# Fitting a small binder to a mixed surface on DNA helicase II

How do you cover a protein surface where aromatic rings sit among charged side chains? The rings invite close nonpolar packing, while the charges are costly to take out of water unless they find a partner. That is the problem posed by our target, DNA helicase II from an unclassified Thioalkalivibrio.

Here is the target sequence, which may be a single domain: MSPVGGIQPYLVDYAWGREHEYRAFMVRKMVNGDFHQKCFWIQDHGERGAWIAACKHLAVIEGIDPEPLIDRYPGEAIWEKARALRRHNRGERVPKDGLEGTPYEDYC

And here is the starting minibinder, 88 residues long: GLNMKVIKEAERKLDKAGYGMPYFFLWKGKAYVVGVMQLDKEDNVLLEVFEIKNGKLRLLARRIIKSDSPREIQDESDRFFKEWKKKQ

This is the structural model for those sequences.
């Protein structure tokens, strides 16, 4: 289960796959007919900083308090699931638990 | 319209075709995506604007940039879509 609806892990690892991986928390949400999408890169903000920035951004969009969102930081385990999703999208088989808790878990 | 079903399907199609970093837009009720493809080892990167309609991606515009930065490429994708909009 996503810890916060409207924020997802976002990973770039194949087009620029020179042995490094770029990670972001991405806000992606439809609010009042407007589609909102913005990445907060780990390289710019750090792990926790990117989560905090994404939560604050989403909170502004929805008009809510960011603190409960910030408190639900998913930790580093989320990135193994993000990697599994990228492999799935490329047509590789992944174990079912590799996509557990993502929007794509039913594609295993 | 733009929703998670449309996004998931477009992302999967783009990934299979070799595009990455899909970035979605909603404009005048229509769905769009900018797809990104690394062209070579010299950091040449293709950006393509697609309309998403009836589950299909229709190519509208393309641009080649030189960058090895996902942040810069994403900023260029946003700028490219905005420039494309101004010409409509």
């Amino acid at each position: 289960m996503s810890p916060v609806g409207g924020i997802q892990p976002y990973l770039v690892d194949y087009a620029w796959g020179r042995e490094h991986e770029y990670r972001a928390f991405m806000v992606r949400k439809m609010v009042n007919g407007d589609f909102h999408q913005k990445c907060f890169w780990i390289q710019d903000h750090g792990e926790r900083g990117a989560w905090i920035a994404a939560c604050k951004h989403l909170a502004v969009i929805e008009g809510i308090d960011p603190e409960p969102l910030i408190d639900r930081y998913p930790g580093e385990a989320i990135w193994e699931k993000a990697r599994a999703l990228r492999r799935h999208n490329r047509g590789e088989r992944v174990p079912k638990d590799g996509l557990e808790g993502t929007p794509y878990e039913d594609y295993c | 319209g733009l929703n998670m079903k449309v996004i998931k399907e477009a992302e999967r199609k783009l990934d299979k075709a070799g595009y990455g970093m899909p970035y979605f837009f909603l404009w005048k009720g229509k769905a769009y995506v900018v797809g990104v493809m690394q062209l070579d080892k010299e950091d040449n990167v293709l950006l393509e604007v697609f309309e998403i309609k009836n589950g299909k991606l229709r190519l509208l515009a393309r641009r080649i940039i030189k960058s090895d930065s996902p942040r810069e490429i994403q900023d260029e994708s946003d700028r490219f879509f905005k420039e494309w909009k101004k010409k409509q």

Every structure and every effect on binding here is inferred by computation, and none has been measured. Each round makes one or two swaps in the binder and compares the result with the baseline, the best design so far.

## The first helix and its neighbours

We begin with E11→Q in the first helix and V45→M in the third strand. With these swaps, the complex is predicted to stay intact as before. Binder E11 forms a salt bridge with target R28, which glutamine reduces to a hydrogen bond, while the methionine finds new packing against target Y14. The effects may cancel, or both may be small. We keep the starting design.

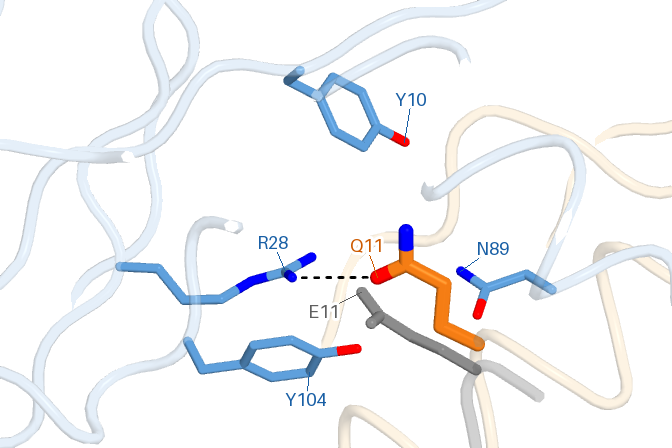
E11→Q is shown with the old side chain gray, the new one orange, and target Y10, R28, N89 and Y104 blue. In every panel, a dashed line is a polar contact in that particular model; the discussion ignores those that don't recur across predictions.

With the loop swaps L2→D and Y19→S in place, predicted binding is weaker than for the baseline. Binder L2 rests against target F35, and aspartate gives that up. Position 19 has no lasting contact either way, so the lost nonpolar packing is the likelier cause. Neither swap is kept.

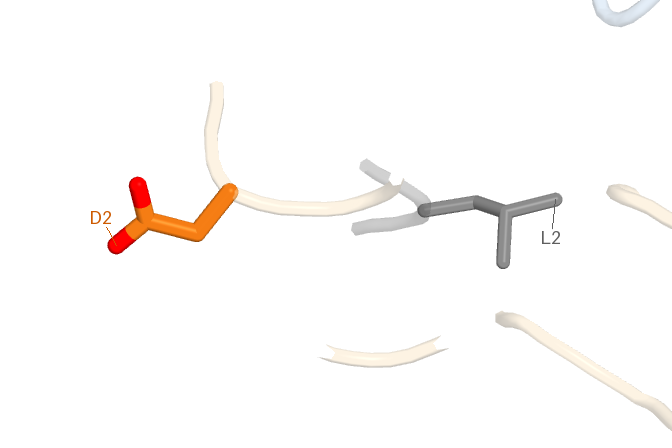
L2→D is shown with the old binder overlaid on the new pose and no target residue near enough to draw.

With D15→E in the first helix, the binder is expected to hold the target just as before. The longer acid keeps the salt bridge to target R86 and still touches N89, though its hydrogen bond to N89 goes, as does the backbone bond from binder F24 to target Q37. The baseline stands.

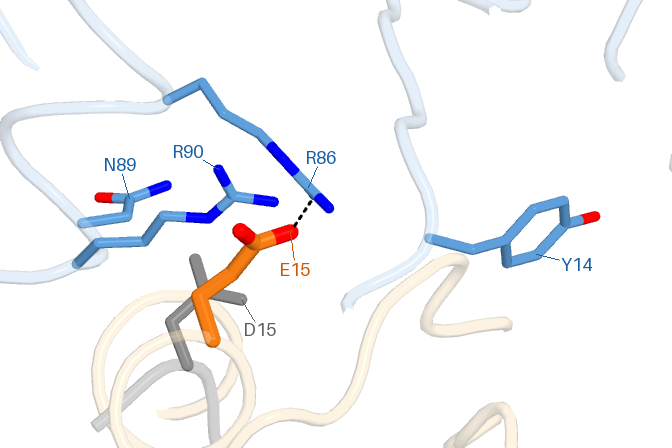
D15→E appears beside target Y14, R86, N89 and R90.

After K8→E in the first helix and Y23→F in the first strand, the modelled complex is about as stable as before. Glutamate only grazes target P103 and Y104, where lysine packs. Phenylalanine stays against target Q37 but lacks the hydroxyl that bonds to its backbone. Neither loss seems costly, and we keep neither swap.

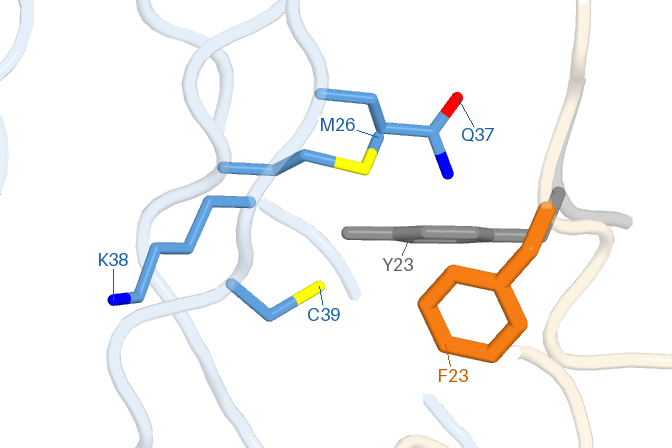
Y23→F is drawn with target M26, Q37, K38 and C39.

With I7→V in place in the first helix, computed binding is about the same as for the baseline. Valine is one carbon smaller but still reaches target R28 and F35, apparently doing the same job. We stay with isoleucine.

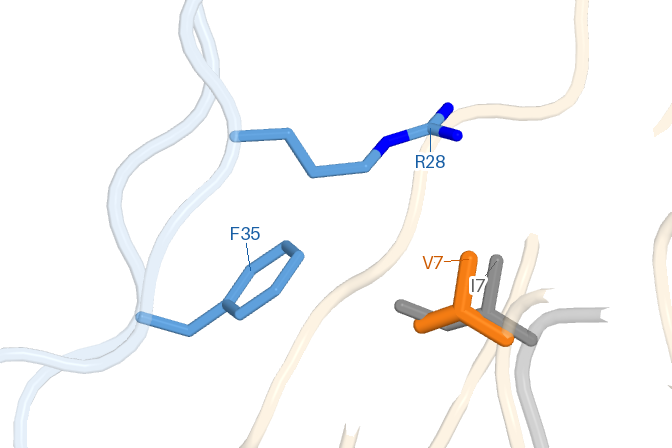
I7→V sits beside target R28 and F35.

## The first strand and the helices

With Y23→W, the binder is predicted to bind the target far more avidly. Tyrosine touches target Q37 and hydrogen-bonds to its backbone. Tryptophan gives up that bond and spreads across target M26, Q37 and K38, so its larger ring plausibly fills the site better. Nearby, binder P22 gains a backbone hydrogen bond to target R28, while binder M21 leaves target W41. This becomes our baseline.

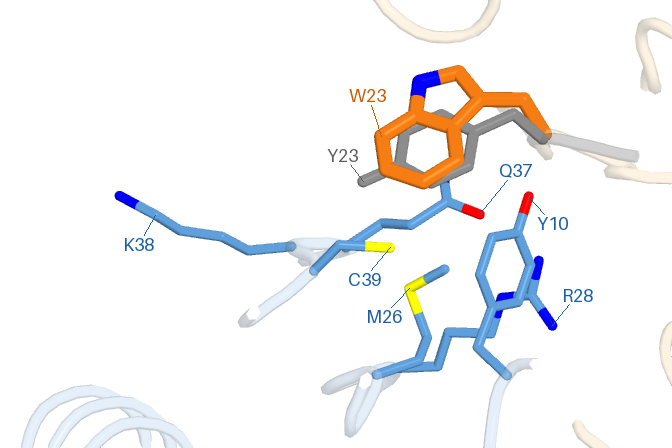
Y23→W is shown among target Y10, M26, R28, Q37, K38 and C39.

Owing to D15→F in the first helix and Q74→E in the second, the modelled complex weakens. In this baseline, binder D15 lies against target N89 and R90, whereas phenylalanine finds no stable partner. Binder E74 keeps glutamine's contact with target C39 and adds a hydrogen bond to target W41. Elsewhere, binder M21 loses its backbone bond to target Y10. We cannot apportion the blame, and the pair is set aside.

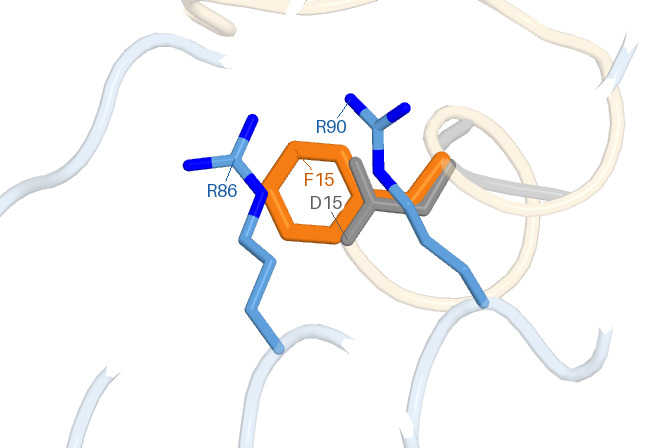
D15→F appears near target R86 and R90, with the old binder overlaid on the new pose.

With D15→F and the first-strand swap P22→A in place, predicted binding is stronger than for the baseline. This time the phenylalanine settles against target R86 and N89, and an aromatic ring can pair well with arginine's flat, charged end. The backbone at binder position 22 now bonds to target Y10 instead of R28. Alanine has the backbone NH that proline lacks, which may help the strand settle, but it is never tested alone. We carry both swaps forward.

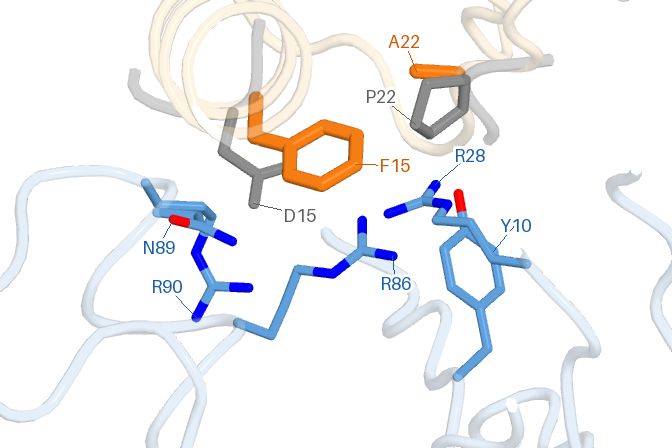
D15→F and P22→A are drawn with target Y10, R28, R86, N89 and R90.

With K16→R in the first helix and F24→A in the first strand, the binder is expected to bind less avidly. Arginine touches target R90 and G91 just as lysine does. Alanine still meets target F35, but offers only a methyl group in place of a ring, and binder L2 loses its hold on that same residue. A thinner nonpolar cluster is the probable explanation. We keep the baseline.

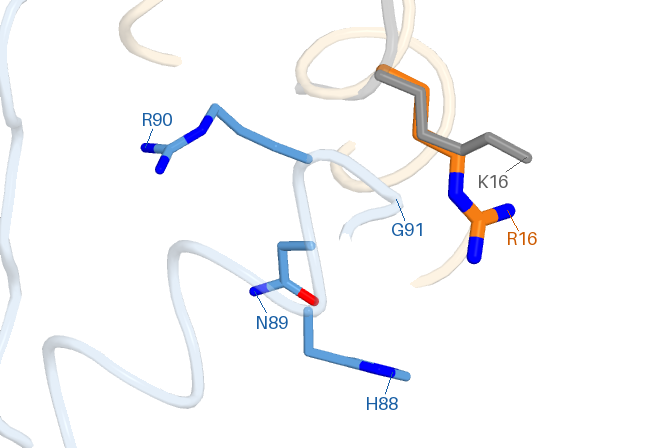
K16→R lies beside target H88, N89, R90 and G91.

## The second strand, the loops and the helices

After Q38→P in the second strand, the computed complex holds together much as before. Glutamine touches target Y14, and proline's ring touches both Y14 and W16. Meanwhile, binder R71 and Q74 lose contacts with target W41, perhaps offsetting the gain. The baseline is unchanged.

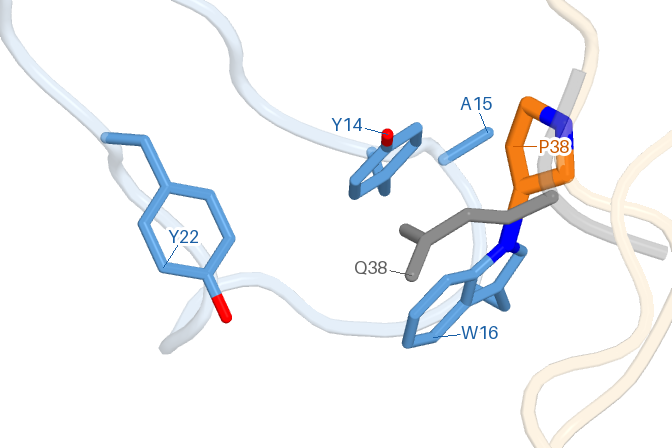
Q38→P is shown with target Y14, A15, W16 and Y22.

With E11→L in the first helix and D68→L in a loop, predicted binding is far weaker than for the baseline. Binder E11 has a salt bridge to target R28 and a hydrogen bond to Y104, while leucine merely brushes target R28 and N89. Position 68 loses its backbone bond to target Y22. Recall that glutamine at 11, which still bonds to the arginine, is tolerated. Leaving that charge without a polar partner may be expensive, although the loop swap could contribute too. Both are dropped.

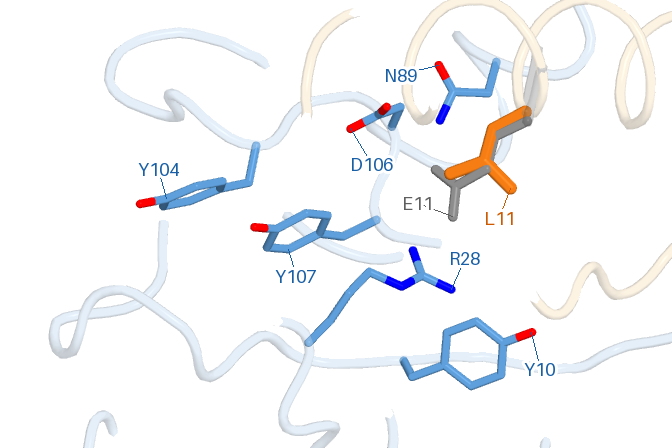
E11→L appears among target Y10, R28, N89, Y104, D106 and Y107.

With I7→Y in the first helix and Q74→M in the second, the binder is predicted to bind less avidly. Tyrosine loses the packing on target R28 and F35 that both isoleucine and valine manage, suggesting that it is too bulky. Methionine stays against target C39 but loses glutamine's hydrogen bond to target W41. Either swap could be responsible, and neither stays.

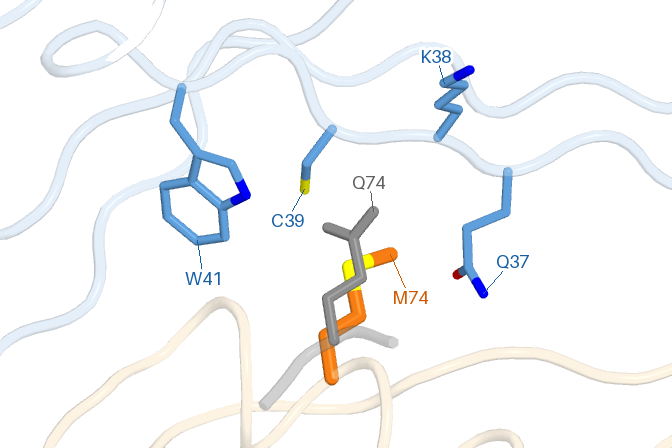
Q74→M is drawn beside target Q37, K38, C39 and W41.

Owing to L2→E in the opening loop and P70→Y in the second helix, the modelled complex weakens. Once again an acid at position 2 abandons target F35. Binder P70 nestles against target Y22, W41 and Q43, and tyrosine keeps the two rings but trades Q43 for target V12. The repeated loss points toward position 2 without clearing the tyrosine. We keep the baseline.

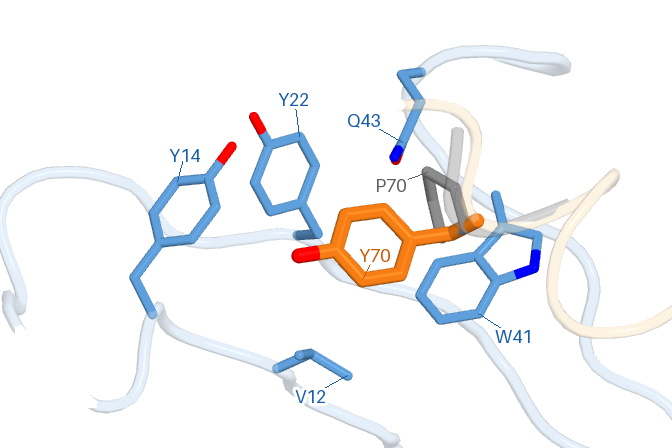
P70→Y sits among target V12, Y14, Y22, W41 and Q43.

With Q38→P and Q74→E in place, computed binding is stronger than for the baseline. Position 38 moves from target Y14 to W16, where binder V36 and V45 join it. Glutamate keeps glutamine's packing on target C39 and its hydrogen bond to W41, and adds a bond to the C39 backbone, fitting for a side chain with two accepting oxygens. Since proline alone makes little difference, glutamate appears to tip the balance. Its earlier setback alongside D15→F suggests that the benefit depends on context. Both swaps enter the baseline.

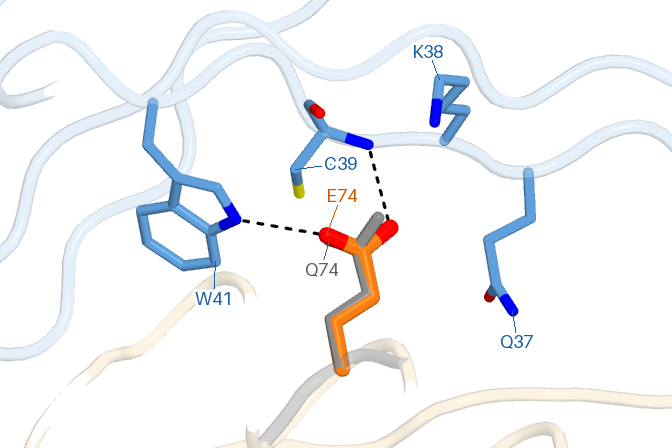
Q74→E is shown with target Q37, K38, C39 and W41.

## The basic side chains and the strands

With M37→E in the second strand and R71→K in the second helix, the binder is expected to bind much as before. Position 37 has hardly any contact to lose. Binder R71 lies against target W41 and pairs with D44, whereas lysine ends up near the like charge of target K38. That looks unfavorable, so the contacts do not explain the even result. Neither swap is kept.

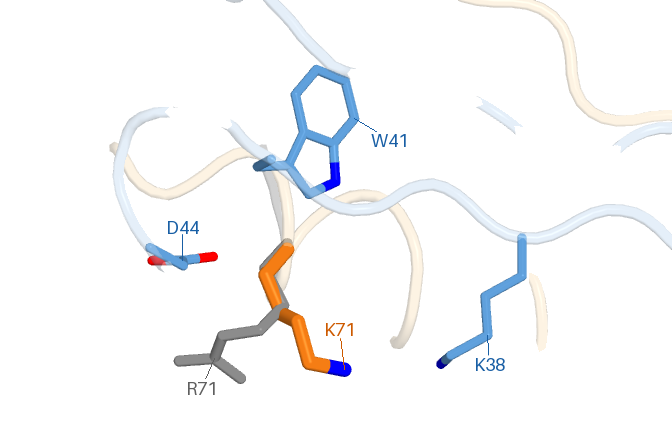
R71→K appears beside target K38, W41 and D44.

After R12→K and K16→Q in the first helix, the complex is predicted to stay intact as before. Lysine gives up arginine's hydrogen bonds and packing with target H88 but still touches N89. Glutamine keeps target R90 and lets go of G91. The lost contacts apparently contribute little, and the baseline stands.

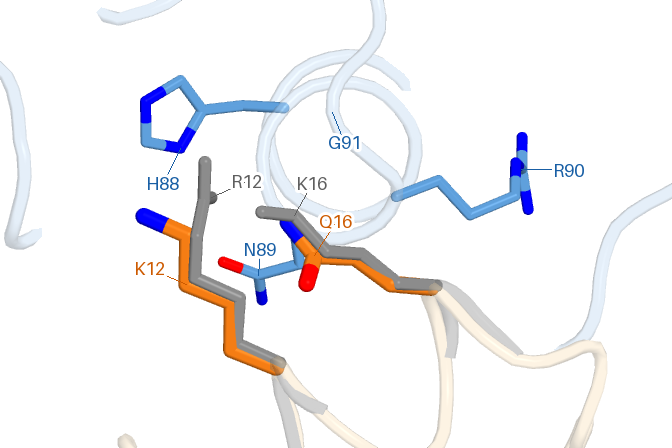
R12→K and K16→Q are drawn with target H88, N89, R90 and G91.

With G20→M and M21→V in place in the first strand, predicted binding is weaker than for the baseline. Position 20 keeps its backbone bond to target R86 and adds packing on target V12 and Y14. Position 21 keeps target V12 and adds Y10. Yet binder V36 comes away from target W16. Added bulk may displace the neighbouring strand, though the contacts do not settle this. Both swaps are dropped.

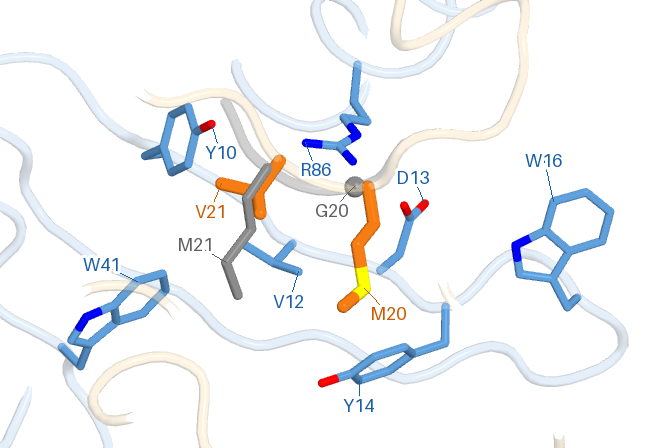
G20→M and M21→V lie among target Y10, V12, D13, Y14, W16, W41 and R86.

## The whole interface

The best design overall carries D15→F, P22→A, Y23→W, Q38→P and Q74→E. It is predicted to bind far better than the start, and its interface is modelled with confidence.

Here is its sequence: GLNMKVIKEAERKLFKAGYGMAWFFLWKGKAYVVGVMPLDKEDNVLLEVFEIKNGKLRLLARRIIKSDSPREIEDESDRFFKEWKKKQ

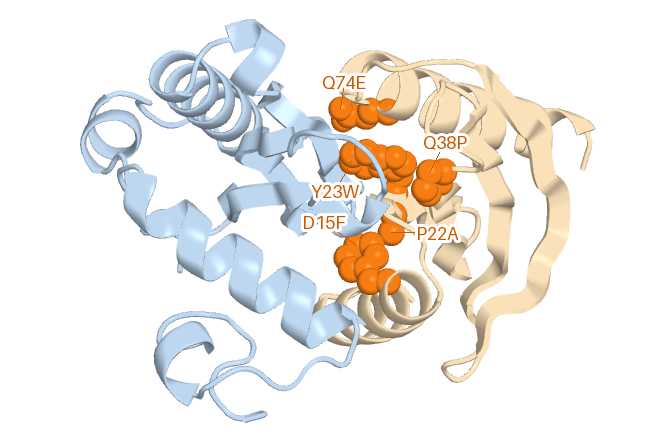
The whole complex shows the target pale blue and the binder pale orange, with side chains that differ from the start as orange spheres.

So what does this target want? Most clearly, the predictions favor tryptophan at binder position 23, which finally lies against target Y10, Q37, C39 and W41. They favor alanine at 22, whose backbone bonds to target Y10 and R28, together with phenylalanine at 15 against target R86. They also favor glutamate at 74, accepting hydrogen bonds from target C39 and W41, alongside proline at 38 against target W16.

Around target F35, the favored binder residues are nonpolar: leucine at 2, isoleucine or valine at 7, and phenylalanine at 24. The predictions also favor keeping a polar partner for target R28 at binder position 11, and binder D68 and P70 beside target Y22. Binder positions 8, 12, 16 and 71 appear more forgiving.

The warnings all come from paired swaps, so individual blame is uncertain. The predictions disfavor an acid at 2, a bulky ring at 7 or 70, a small residue at 24, methionine at 74, and methionine at 20 with valine at 21. Above all, they favor preserving the polar contacts at 11 and 68 over placing leucines there.